Biochemist: The target is a STAS/SEC14 domain-containing protein from Oceanicoccus. Where does our nanobody sit?

Structural biologist: Against a helical stretch and the loop following it. The structures and binding effects are plausible, but all are computed and none is measured.

Biochemist: Here is the target: MNMPCVPKWLGKIIHWNFKGEITTEQLIDTFAELYGDARFDDTRGQVRNYREIKGAFTVEDVRKIAAYDRAAAKTNPYMKVAVVTTGHETHSAFAALYDAELYDTNWEISLFTCEEEALAWVG

And the starting nanobody, numbered sequentially: EVQLVESGGGLVQPGGSLRLSCAASGGSISSYSRGWFRQAPGKEREFVAAINMRYGVTAYADSVKGRFTISADNSKNTAYLQMNSLKPEDTAVYYCAKKGESGTKDWGQGTLVTVSS

Each variant builds on the reference, our best design so far. What about Y55->H in CDR2? The tyrosine rests against target S92, A93 and A96.

Structural biologist: It underperforms in silico. Histidine hydrogen-bonds to target S92 and still meets A96, but loses A93. The larger ring probably covers these small helical side chains better.

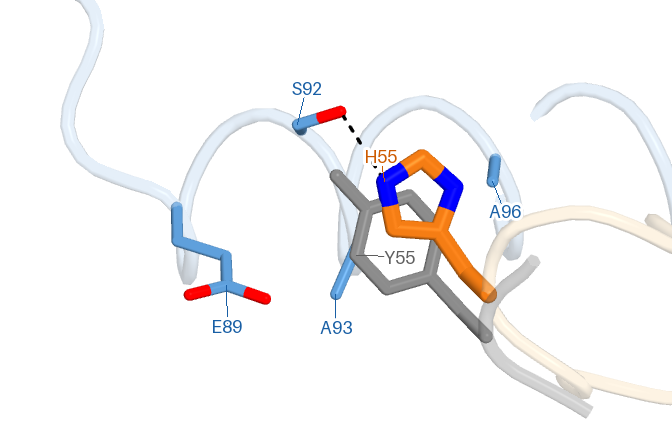
Y55->H beside target E89, S92, A93 and A96, with the old side chain gray, the new orange and the target blue. Throughout, dashed lines are the polar contacts of just the one model drawn; only those that persist from model to model count as bonds in the text.

Biochemist: And N52->V, where the CDR2 asparagine leans on target A96?

Structural biologist: That is predicted to be deleterious. No reliable binding arrangement emerges. Valine may be too branched here, or the loop may need the polar amide.

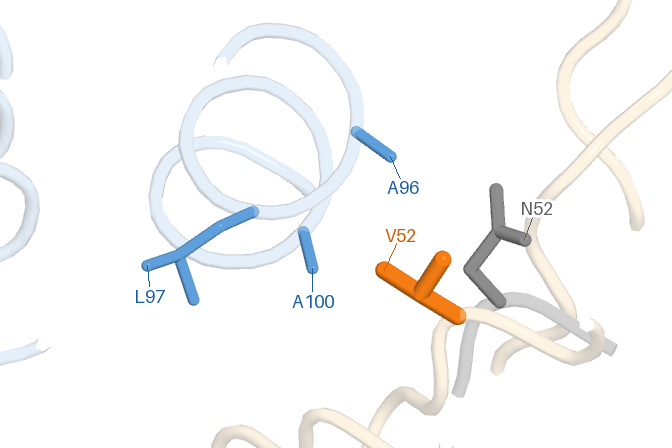
N52->V with target A96, L97 and A100.

Biochemist: S33 in CDR1 lies against target Y103. What does S33->G do?

Structural biologist: It is predicted to boost binding and becomes the reference. The backbones of binder G33 and R34 now hydrogen-bond to target Y103, which loses its bonds to binder G35 and A97 and its contact with F47. Removing the side chain may let the tyrosine settle differently.

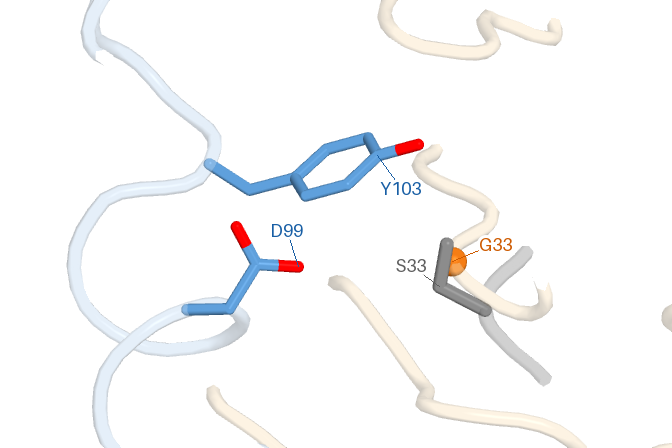
S33->G with target D99 and Y103.

Biochemist: K105->H, in CDR3? The lysine hydrogen-bonds to target N106 and the backbone of Y103 and T105.

Structural biologist: Superior by the score, so we carry it forward. Histidine keeps only the Y103 bond, and binder R34 loses its own. However, binder K99 gains a bond to the target T105 backbone, while the backbones of binder T58 and G103 reach target R63 and N106. The shorter side chain perhaps lets its neighbors fit better.

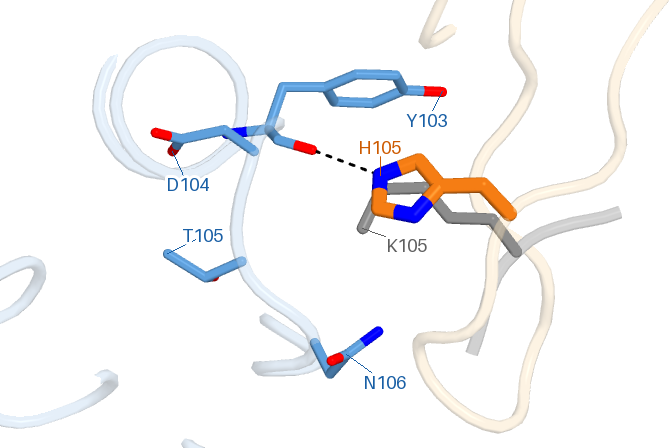
K105->H with target Y103, D104, T105 and N106.

Biochemist: Take K98->L with S102->G, both in CDR3. K98 grazes target Y103, and S102 grazes Y78, N106 and E108.

Structural biologist: The pair outperforms in silico and joins the reference. L98 stays marginal, while the G102 backbone hydrogen-bonds to target E108. Glycine's flexibility may permit that approach, but neither mutation can be credited separately.

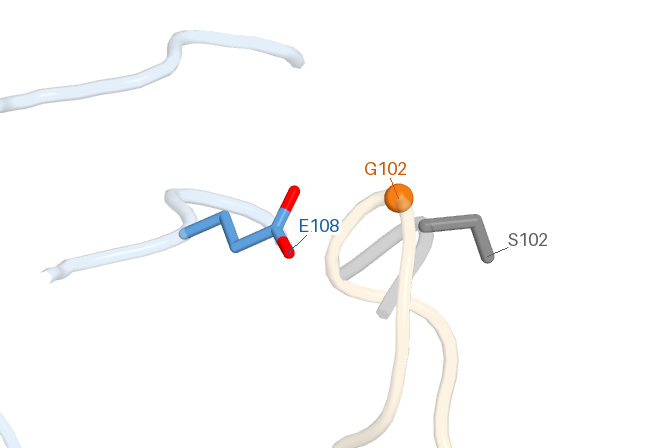
S102->G with target E108.

Biochemist: How about R34->M in CDR1? The arginine only brushes target Y103.

Structural biologist: It is predicted to be severely damaging, so arginine stays. Methionine brushes the same residue, leaving the loss unexplained by the contacts.

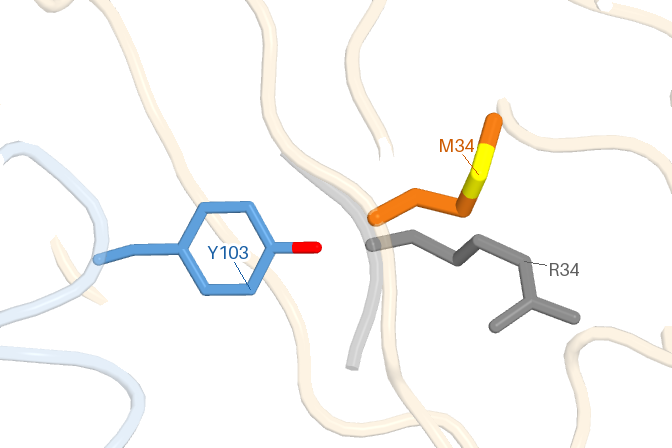
R34->M with target Y103.

Biochemist: Nearby Y32 has no consistent target contact. Y32->A?

Structural biologist: Predicted to be neutral, and the reference stands. Alanine also stays clear, so the ring seems dispensable for this interface.

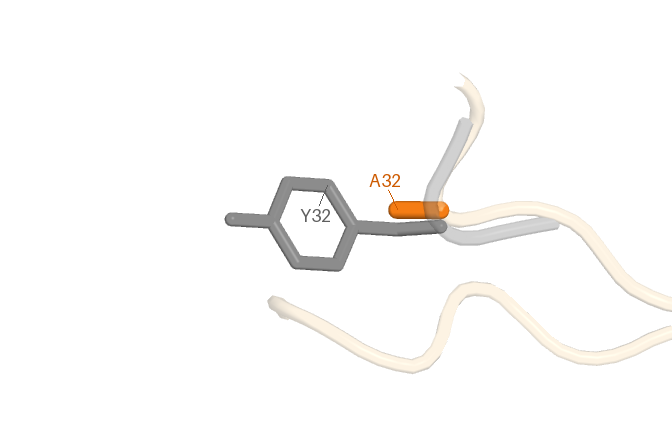
Y32->A, with no target residue near enough to draw.

Biochemist: Suppose R34->M comes with E101->P in CDR3. The old residues lightly touch target Y103 and E108, respectively.

Structural biologist: That variant is inferior by the score, though less so than R34->M alone. Both light contacts persist. Binder A97 regains its backbone bond to target Y103, while binder A50 loses target A100. This suggests a small shift in fit, without clearly explaining the outcome.

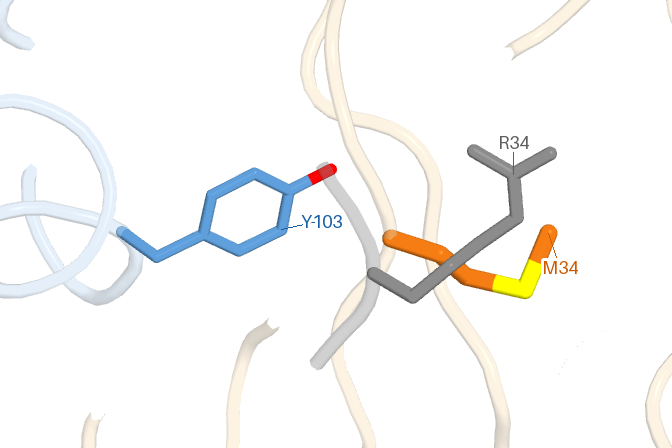
R34->M with target Y103.

Biochemist: T58 in CDR2 skims target R63, L97 and E101. What happens with T58->A?

Structural biologist: It is predicted to be tolerated, with no gain to carry forward. Alanine still skims target R63 and L97, so the threonine side chain apparently adds little.

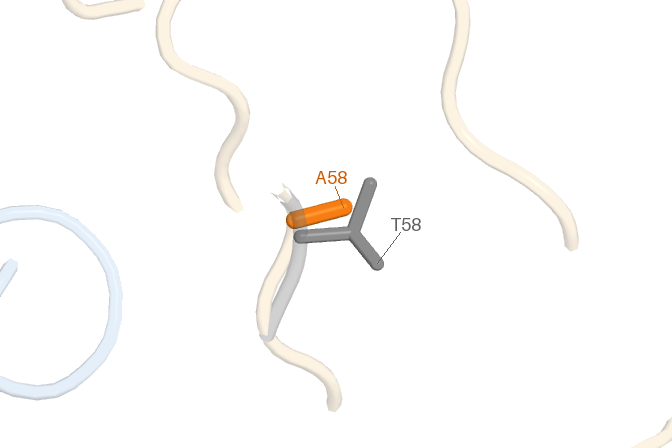
T58->A, with no target residue near enough to draw.

Biochemist: And T58->A with E101->P? The threonine has those same faint contacts, and the glutamate grazes target E108.

Structural biologist: Together they are predicted to diminish binding sharply. The nanobody has no dependable placement. Since T58->A alone is neutral, suspicion falls on the proline or the combination.

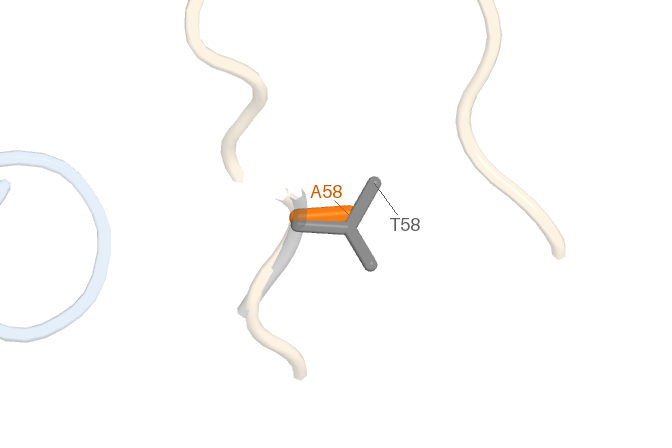
The T58->A variant laid onto the reference pose, with no target residue near enough to draw.

Biochemist: What about E101->P alone, replacing that glutamate at the edge of target E108?

Structural biologist: It underperforms heavily in silico, again without a credible pose. Proline restricts the backbone and removes an amide hydrogen, which could disturb CDR3 beside G102. All the variants carrying it lose ground, although the milder loss with R34->M shows that the effects don't simply add.

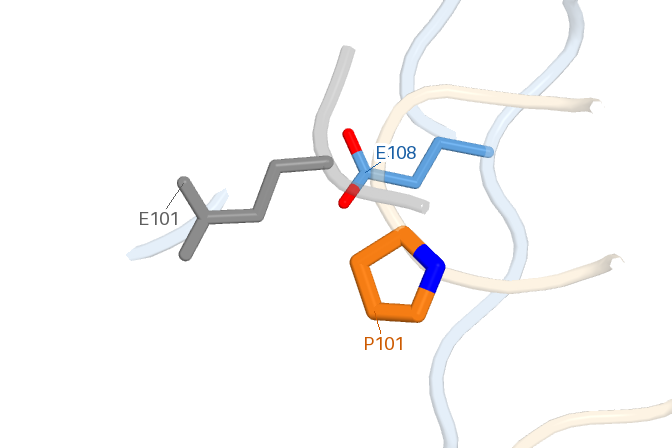
The E101->P variant laid onto the reference pose, with target E108.

Biochemist: G56->S in CDR2, where glycine makes no lasting target contact?

Structural biologist: The score is essentially level, so we keep glycine. Serine makes no lasting contact either, and the loop seems to have room for it.

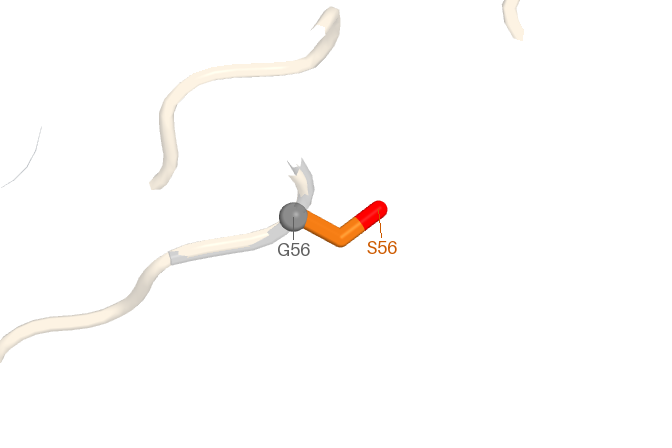
G56->S, with no target residue near enough to draw.

Biochemist: How does R34->N fare, given the arginine's slight contact with target Y103?

Structural biologist: It is predicted to be deleterious. The slight contact remains, the binder A97 backbone bonds to target Y103, and binder K99 meets target N106, yet these additions bring no benefit. With both polar and hydrophobic replacements losing, arginine may support the nanobody's own structure.

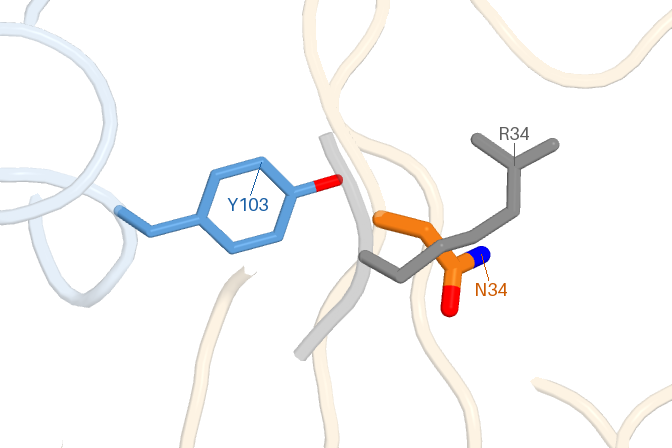
R34->N with target Y103.

Biochemist: Consider R54->S with T58->Y in CDR2. R54 has no steady partner, and T58 skims target R63, L97 and E101.

Structural biologist: Inferior by the score. S54 finds no partner, and Y58 merely skims the same residues despite its bulk. The contacts reveal neither the cause nor which mutation is responsible.

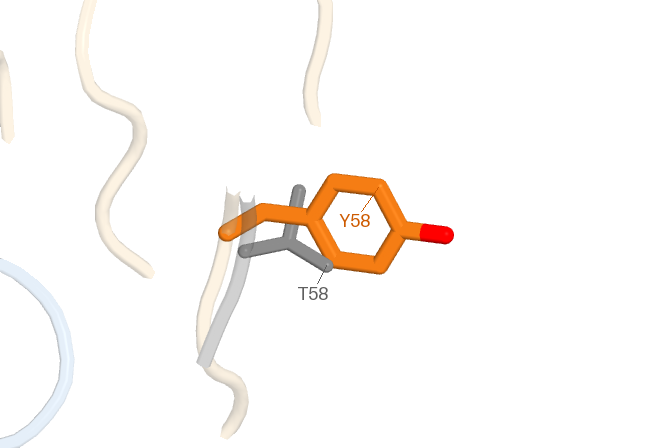
T58->Y, with no target residue near enough to draw.

Biochemist: G100 in CDR3 glances off target E108. What of G100->L?

Structural biologist: It is predicted to be neutral and isn't retained. Leucine remains peripheral, and binder F37 loses contact with target Y103. The added bulk apparently finds nothing useful to fill.

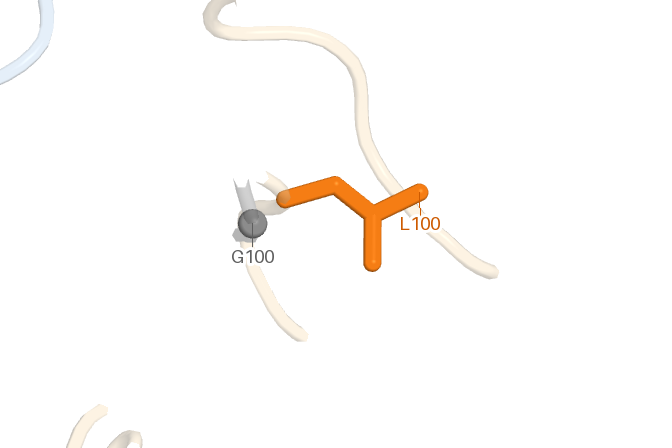
G100->L, with no target residue near enough to draw.

Biochemist: T104->A, where the CDR3 threonine just reaches target N106?

Structural biologist: In silico it performs about like the reference, which stays. Alanine keeps that faint contact, suggesting the hydroxyl matters little.

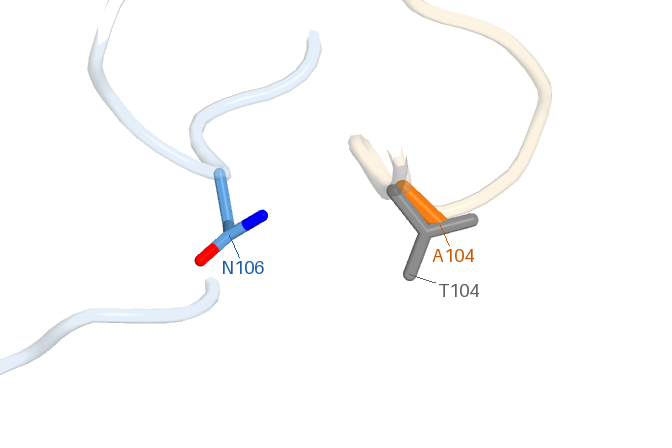
T104->A with target N106.

Biochemist: And K99->Y in CDR3? The lysine forms a salt bridge with target D99 and hydrogen-bonds to the backbone of L102, T105 and W107. It also lies against target Y103, bonding to it through its own backbone.

Structural biologist: That is predicted to be highly damaging. No convincing complex emerges. Lysine's flexible, positively charged tip probably suits a pocket of carboxylate and backbone oxygens, which a bulky neutral ring cannot satisfy.

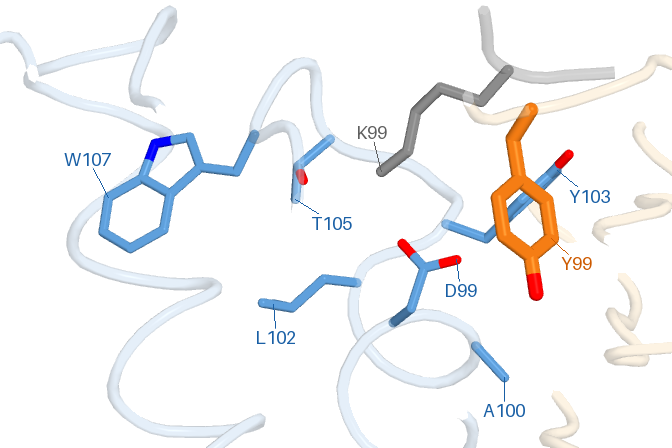
The K99->Y variant laid onto the reference pose, with target D99, A100, L102, Y103, T105 and W107.

Biochemist: Which design comes out best overall?

Structural biologist: The one carrying S33->G, K98->L, S102->G and K105->H. It is far superior to the start by the score, with a confidently predicted interface.

Its sequence is: EVQLVESGGGLVQPGGSLRLSCAASGGSISSYGRGWFRQAPGKEREFVAAINMRYGVTAYADSVKGRFTISADNSKNTAYLQMNSLKPEDTAVYYCALKGEGGTHDWGQGTLVTVSS

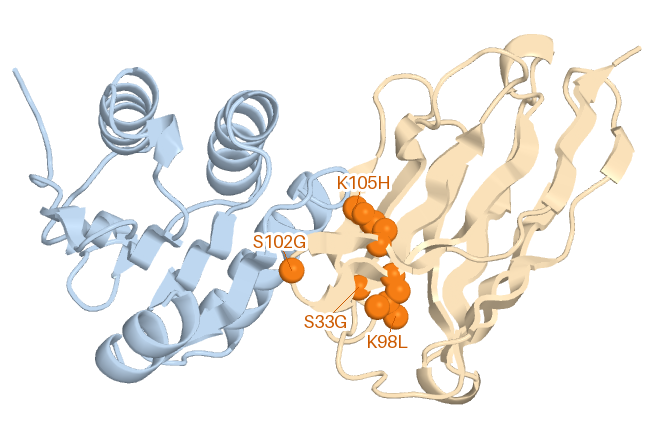
The final complex, with the target pale blue, the binder pale orange and side chains changed from the start as orange spheres.

Biochemist: So what does this target want from a binder?

Structural biologist: The predictions favor a close fit around target Y103, with binder G33 and H105 supplying hydrogen bonds and F37 and A50 supplying packing. Framework F37 and F47 also cover target D104. They favor lysine at binder 99, pairing with target D99 and the loop backbone, and glycines at binder 102 and 103, whose backbones reach target E108 and N106.

Along the target helix from S92 to E101, they favor the broad ring of binder Y55, the small polar N52 and the compact hydrophobic V57 and A59. Binder positions 32, 56, 58, 100 and 104 accept the single substitutions tried, without gain. The predictions argue against histidine at binder 55, valine at 52, tyrosine at 99, proline at 101, and replacing R34, however little it touches the target.